Engineer: The starting design is a 65-residue minibinder against a PH domain-containing protein from Bilateria.

The target sequence, possibly just one domain of the protein: MHACRQPMEGQLSKYTNVMKGWQYRWFVLNPELGRLEYFEKEEHKKLQKPSRGNVMLAGAVICPSDEDSQTFIVNAVNGEVYRLKALDARERQHWVNRLRATAEYHGDFMVSLIGWLVFKLCG

The starting binder: MNLSEEERRAVIKALEELIDEVKDDEEGAQIVLSLAYFFYYAFGADEEEKKAVRELIRRVKEMLQ

Structure prediction before any mutation:
Amino acid sequence: MHACRQPMEGQLSKYTNVMKGWQYRWFVLNPELGRLEYFEKEEHKKLQKPSRGNVMLAGAVICPSDEDSQTFIVNAVNGEVYRLKALDARERQHWVNRLRATAEYHGDFMVSLIGWLVFKLCG
Amino acid sequence: MNLSEEERRAVIKALEELIDEVKDDEEGAQIVLSLAYFFYYAFGADEEEKKAVRELIRRVKEMLQ
């Protein structure tokens, strides 16, 4: 499956911790790099400031939450968990679809590379 | 995919060699960095292997600075 190459960005709420709760962040999906990054606000991204955070999507599991129609979880292979909330159910499904496609493409690529290296070096 | 200790050691050795091959290739170095991170977190490793992969990650990050 070929990941959509169009970048995707927009505002989502991210759960930070019990003290700060949900915070609005500007999220950017980098489909060619297989990364989801975020900025404190859109202006920071437009000024090309360093991102506030990012996560590798290769092999990540993206789960819509059953608790409402807006929340979804990004479980990265490194153990990071982003709990995110979209404006509505349609926006959630759009993010989930794009994130799953990116995660699957890059995950399959990494597994194939490791398998090839093992085959060449041990086989 | 489960890897034996021998297979994990072989992958680590391959990563070390790839770092030298991508020294002046930013795109290649980004791929090697992503592969090292993926290997580090996705496959079981003892502390010696983890230490080796962390050092490889550090080296590639310096190359991309």

How does it sit on the target?

Analyst: All structures and binding effects here are computed predictions, not measurements. The binder has three helices, and the first two lie against a hydrophobic target helix. From helix 1, Glu7 meets target Val118 and Cys122, Ala10 meets Leu121, and Ala14 meets Leu117.

From helix 2, Leu35 covers target Met110, Leu113 and Ile114, while Phe38 nestles among target Met56, Ala58, Met110, Val111 and Ile114. Binder Met1, Phe39 and Phe43 also gather around Ile114, and binder Tyr41 rests on a target loop at Val77 and Asn78. This design is the current lead until a mutant improves on it.

Engineer: What happens with Ala14 to Val in helix 1 and Ile31 to Val in helix 2?

Analyst: This mutant is predicted to weaken binding. The bulkier Val14 touches target Leu121 instead of Leu117, and Val31 loses isoleucine's faint contact with target Leu113. Binder Met1 picks up target Gly115, apparently without compensating. Either swap could be responsible, and neither is kept.

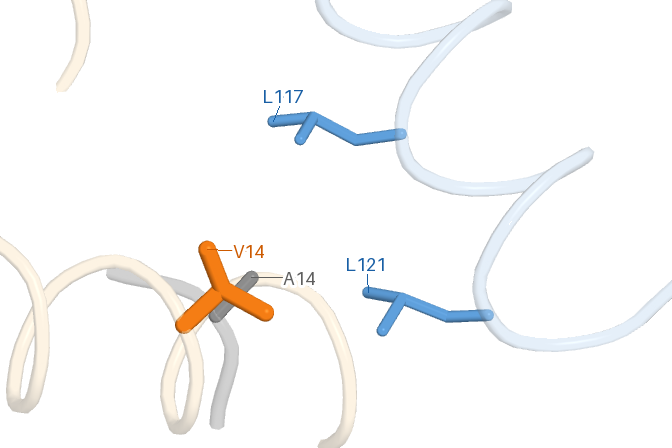
Ala14 to Val near target Leu117 and Leu121, with the old side chain gray, the new one orange and target residues blue. Throughout, dashed lines are the polar contacts of just the one model drawn; only those that persist from model to model count as bonds in the text.

Engineer: And Glu62 to Arg, in helix 3?

Analyst: The swap is predicted to be tolerated, with no clear gain. Neither side chain has a lasting contact with the target, which may be why reversing the charge matters so little. Glu62 stays.

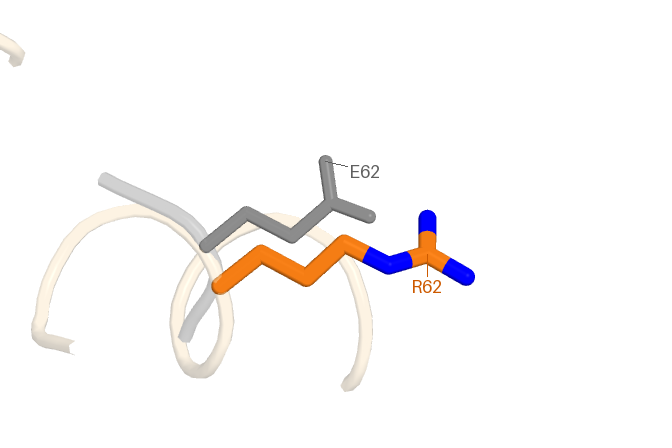
Glu62 to Arg, with no target residue near enough to draw.

Engineer: How about Ile31 to Leu with Phe43 to Glu, in the loop after helix 2?

Analyst: Together they are predicted to destabilize the complex, so both are dropped. Position 31 no longer grazes target Leu113, position 43 lets go of Ile114, and binder Ala14 loses Leu117, although binder Phe38 gains target Gly107. A carboxylate is a poor substitute for an aromatic ring beside isoleucine, but its effect isn't isolated.

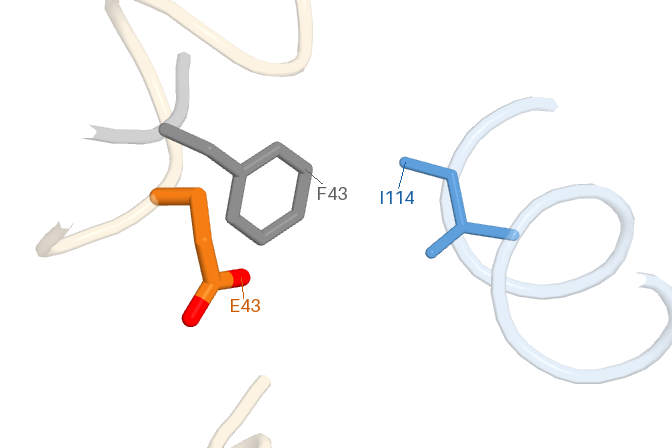
Phe43 to Glu, shown with target Ile114.

Engineer: What does Ile57 to Lys do in helix 3?

Analyst: It is predicted to be severely damaging. Ile57 has no steady target contact, yet the mutant cannot be placed reliably, so the contacts don't explain this. Possibly the isoleucine supports the binder's own core, where a charge would be costly.

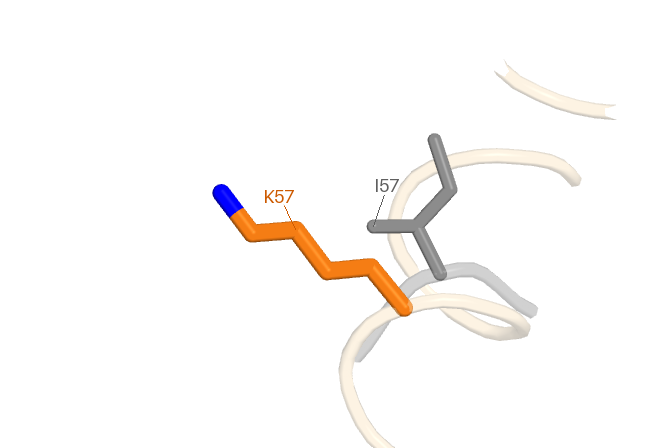
Ile57 to Lys, overlaid on the earlier design's pose, with no target residue close enough to show.

Engineer: Suppose Glu7 goes to Tyr and Leu35 to Thr.

Analyst: Binding is predicted to weaken sharply, and the binding pose becomes uncertain. In the current lead, Glu7 lies against target Val118 and Cys122, and Leu35 against Met110, Leu113 and Ile114. Shorter, more polar threonine would probably cover that greasy patch poorly, though the bulky tyrosine may contribute.

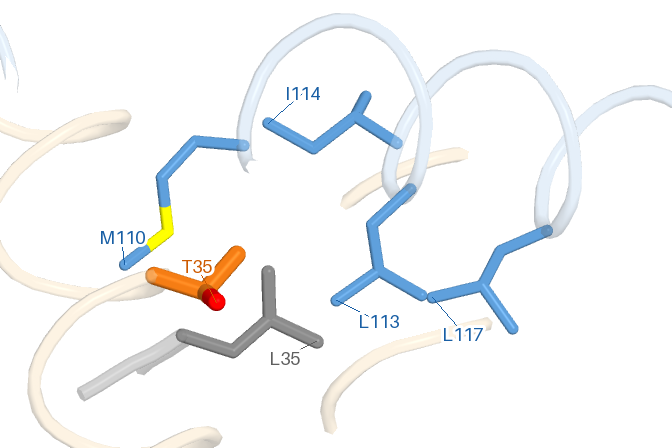
Leu35 to Thr among target Met110, Leu113, Ile114 and Leu117.

Engineer: What about Ala14 to Thr with Tyr41 to Thr, near the end of helix 2?

Analyst: That pair is predicted to destabilize the complex greatly. No dependable arrangement emerges, so I can only reason from the old contacts. Threonine may be too short to reach target Val77 and Asn78 as Tyr41 does, and at position 14 it puts a hydroxyl by target Leu117. It also suits helices less well than alanine.

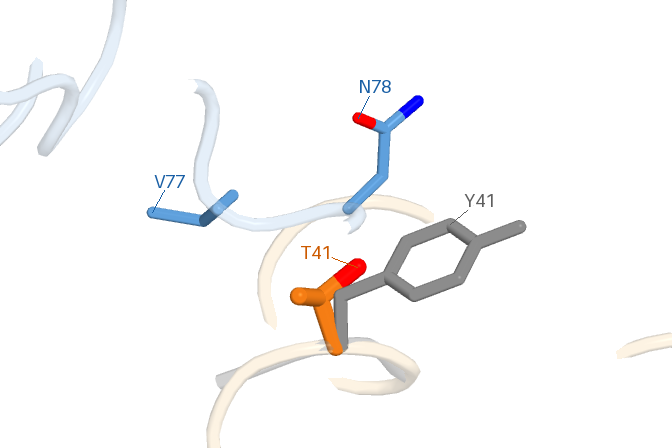
Tyr41 to Thr, overlaid on the earlier design's pose beside target Val77 and Asn78.

Engineer: And the helix 2 neighbours, Phe38 to Pro and Phe39 to Gln?

Analyst: They are predicted to be very damaging, leaving no trustworthy pose. Both rings normally touch target Ile114, and Phe38 also spans across to target Met56 and Ala58. The swaps remove much hydrophobic surface, and proline, lacking a backbone NH, may also distort the helix.

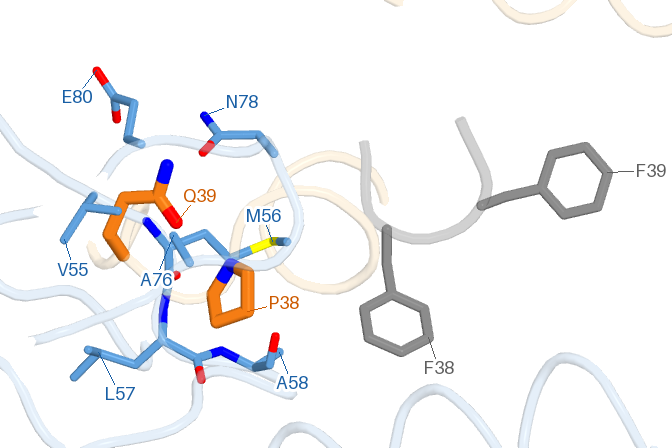
Phe38 to Pro and Phe39 to Gln, superimposed on the earlier pose near target Met56, Ala58 and Asn78.

Engineer: How does Phe38 to Val fare alongside Phe43 to Asp?

Analyst: Much weaker binding is predicted, with the binder's placement unresolved. Valine is hydrophobic but probably too small to bridge target Met56 and Ile114, while aspartate replaces another ring on Ile114 with a charge. Their shares of the loss can't be separated.

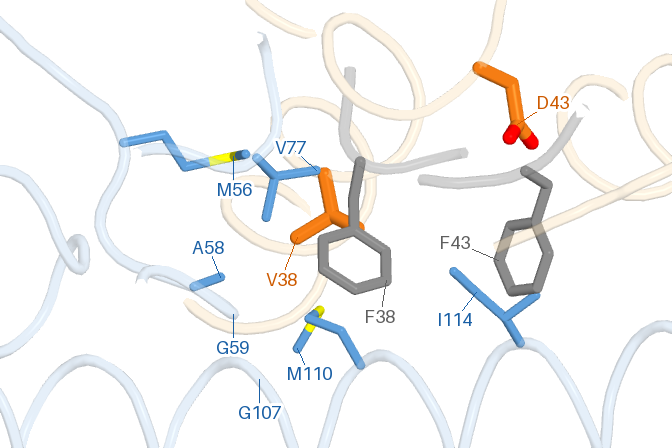
Phe38 to Val and Phe43 to Asp, with target Met56, Ala58, Met110 and Ile114.

Engineer: Take Ala10 to Lys in helix 1 and Ser34 to Met in helix 2.

Analyst: The complex is predicted to be strongly destabilized. Ala10 sits against target Leu121, and Ser34 just brushes Met56 and Met110. Long side chains might crowd either spot, but without a credible pose for the mutant, that remains a guess.

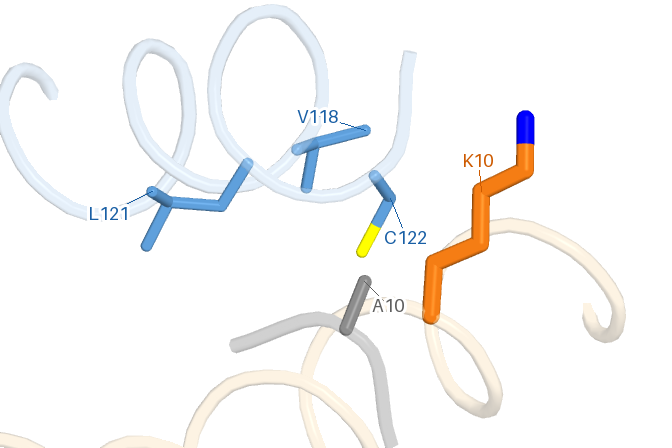
Ala10 to Lys beside target Val118, Leu121 and Cys122.

Engineer: What comes of Val11 to Ile in helix 1, plus Ser34 to Pro?

Analyst: This mutant is predicted to weaken binding drastically, and its contacts can't be assigned. The original residues only skim the target, Val11 at Ile114 and Val118, Ser34 at Met56 and Met110. Proline within helix 2 is a natural suspect, although isoleucine's extra bulk isn't ruled out.

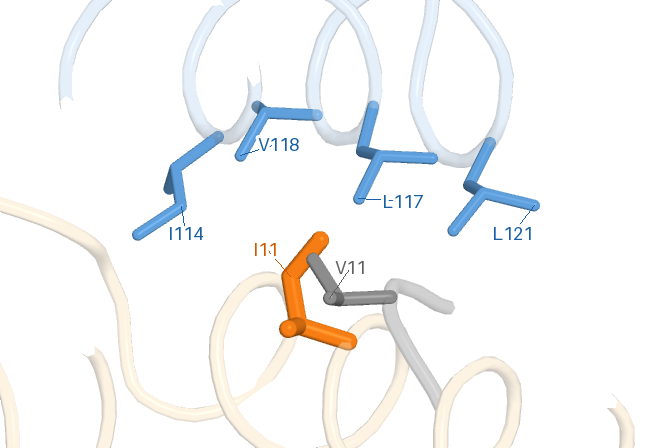
Val11 to Ile, with target Ile114, Leu117, Val118 and Leu121.

Engineer: And Phe38 to Ile with Tyr41 to Glu?

Analyst: The combination is predicted to be highly damaging, so the starting design remains the current lead. No convincing pose is found. Branched isoleucine may not reproduce the flat ring's fit between target Met56 and Ile114, and glutamate offers target Val77 and Asn78 less packing surface than tyrosine.

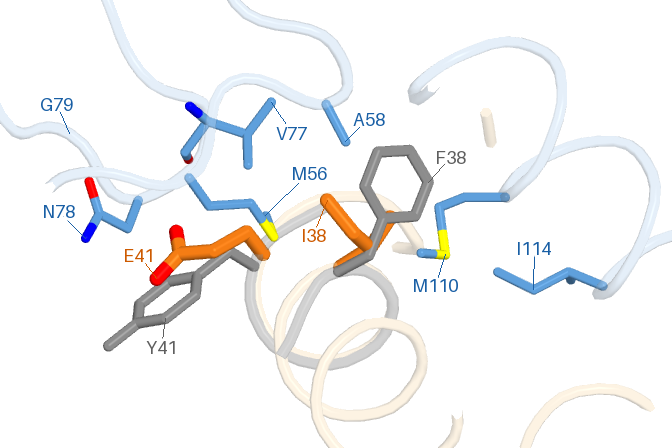
Phe38 to Ile and Tyr41 to Glu, laid over the earlier pose near target Met56, Val77, Asn78 and Ile114.

Engineer: What about Ser34 to Asp with Phe38 to Tyr?

Analyst: These swaps are predicted to be tolerated, leaving binding about level. Where serine made only glancing contact, Asp34 forms a salt bridge with target Arg35 and leans on Met56. Tyr38 retains phenylalanine's partners and adds target Val77, suggesting that an aromatic ring preserves the fit. The cost of partly burying polar groups may offset the added contacts. Neither swap is carried forward.

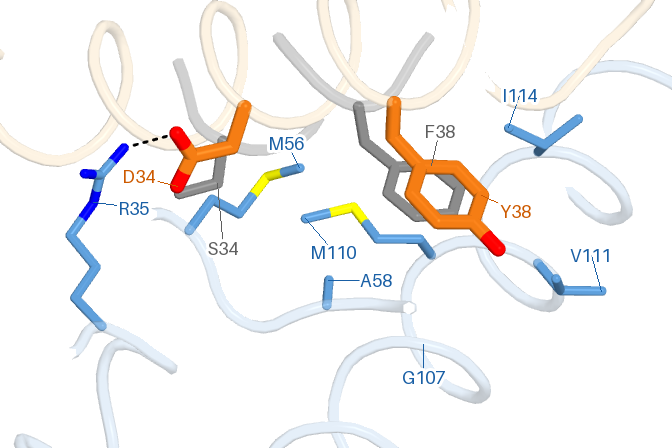
Phe38 to Tyr and Ser34 to Asp, with target Arg35, Met56, Met110 and Ile114.

Engineer: How does Tyr37 to Glu, in helix 2, come out?

Analyst: It is predicted to strengthen binding, and this mutant becomes the current lead. Tyrosine hardly reaches target Met56, whereas glutamate rests against it and forms a salt bridge with target Arg35. Binder Gln30 also gains contact with target Leu33. This swap alone earns the credit, plausibly by pairing charges at the edge of the hydrophobic patch.

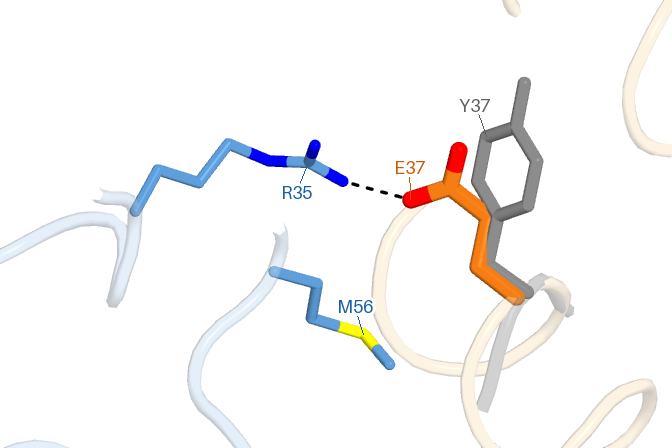
Tyr37 to Glu beside target Arg35 and Met56.

Engineer: On that background, what do Glu6 to Tyr and Val11 to His do in helix 1?

Analyst: They are predicted to destabilize the complex severely, and are discarded. Glu6 lightly touches target Cys122, as Val11 does Ile114 and Val118, but the mutant's placement is unclear. A larger, polar histidine may fit badly in those hydrophobic surroundings, though the tyrosine could also matter.

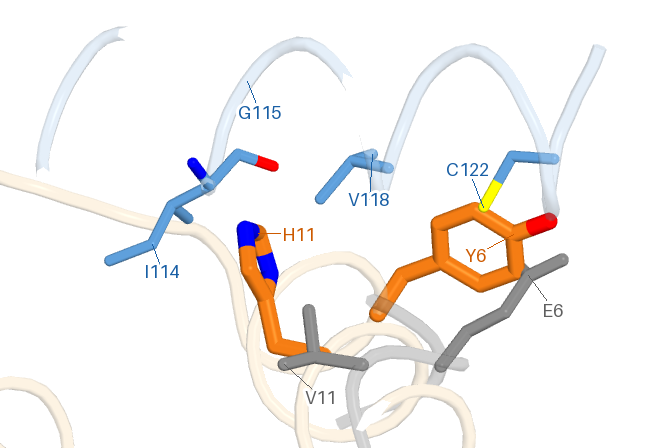
Val11 to His and Glu6 to Tyr, with target Ile114, Val118 and Cys122.

Engineer: And Glu7 to Gln?

Analyst: Predicted binding is essentially unchanged. Glutamine lies against target Val118 and Cys122 just as glutamate does, so the contact seems not to need a charge. The current lead keeps Glu7.

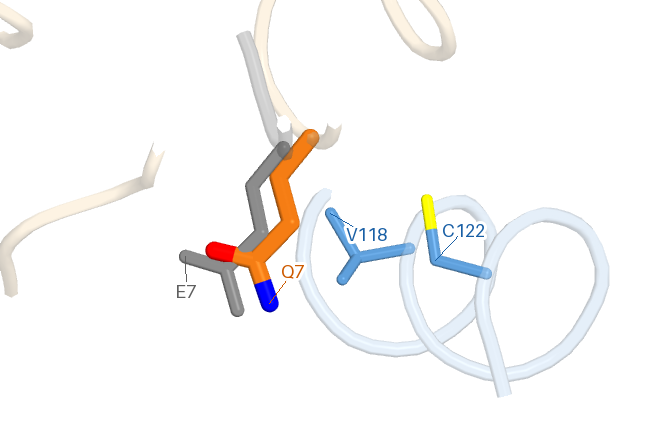
Glu7 to Gln next to target Val118 and Cys122.

Engineer: What happens with Ala14 to Gly and Ser34 to Asn?

Analyst: The pair is predicted to be advantageous, and both join Glu37 in the current lead. Ser34 only grazes target Leu33, Arg35, Met56 and Met110. Asn34 hydrogen-bonds to the Leu33 backbone and to Arg35, and packs against Met110. Its amide can both donate and accept hydrogen bonds, which may suit this spot.

Gly14 has only faint contact with target Leu117, where alanine rested, and with Leu121. However, binder Glu6, Lys13 and Leu18 now meet target Cys122, Leu121 and Leu117, respectively. Removing the methyl group may let helix 1 settle closer, but neither swap is assessed alone.

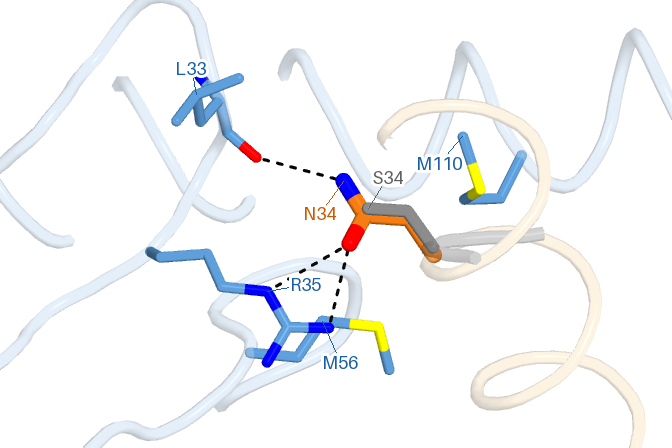
Ser34 to Asn among target Leu33, Arg35, Met56 and Met110.

Engineer: What about Glu27 to Tyr and Gln30 to His, early in helix 2?

Analyst: Binding is predicted to strengthen, so both are kept. Glu27 has no stable target partner, while Tyr27 reaches target Leu33, and His30 maintains glutamine's contact with that leucine. The rings may cover this hydrophobic loop residue more fully, though the gain belongs to the pair.

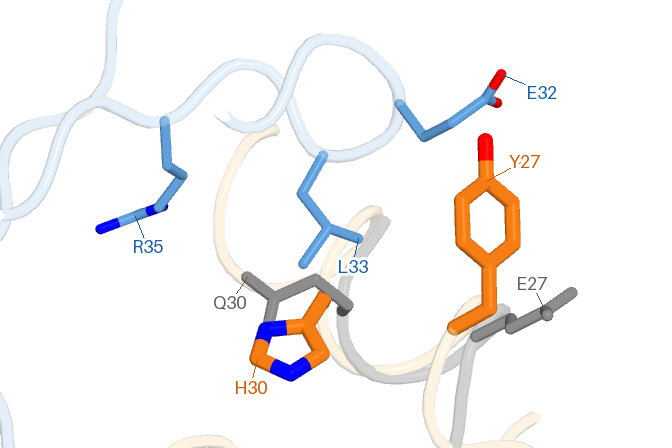
Gln30 to His and Glu27 to Tyr, with target Glu32, Leu33 and Arg35.

Engineer: Which design comes out best overall?

Analyst: The one carrying Ala14 to Gly, Glu27 to Tyr, Gln30 to His, Ser34 to Asn and Tyr37 to Glu. It is predicted to bind far better than the start, with a confidently modelled interface.

Its sequence is: MNLSEEERRAVIKGLEELIDEVKDDEYGAHIVLNLAEFFYYAFGADEEEKKAVRELIRRVKEMLQ

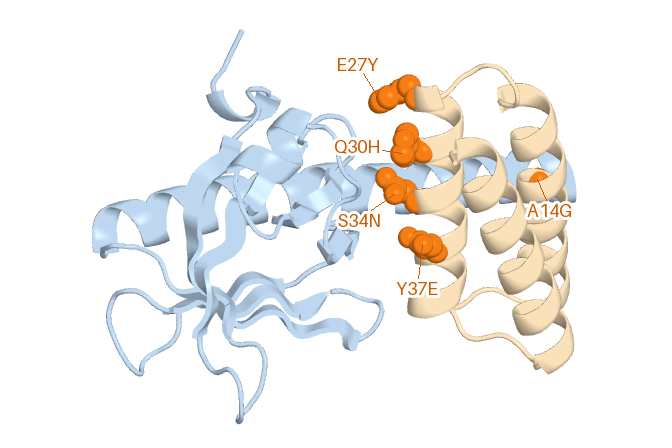
The whole final complex, with the target pale blue, the binder pale orange and side chains that differ from the start as orange spheres.

Engineer: So what does this target want from a binder?

Analyst: The predictions favor a hydrophobic centre around target Met110 and Ile114, supplied by binder Leu35, Phe39, Phe43 and an aromatic ring at 38, with Tyr41 against target Val77 and Asn78. Small residues at binder positions 10 and 14 appear to suit target Leu117 and Leu121. Most of this evidence comes from paired swaps.

At the rim, they favor Glu37 pairing with target Arg35, the only gain traced to a single swap. They also favor, each within a pair, a hydrogen-bonding Asn34 and rings at 27 and 30 against target Leu33.

They argue against proline in helix 2, smaller or charged replacements for the central hydrophobic residues, lysine at position 57, and possibly extra bulk at 11. Added contacts alone are no guarantee: the mutant containing Asp34 also reaches target Arg35, yet brings no predicted gain.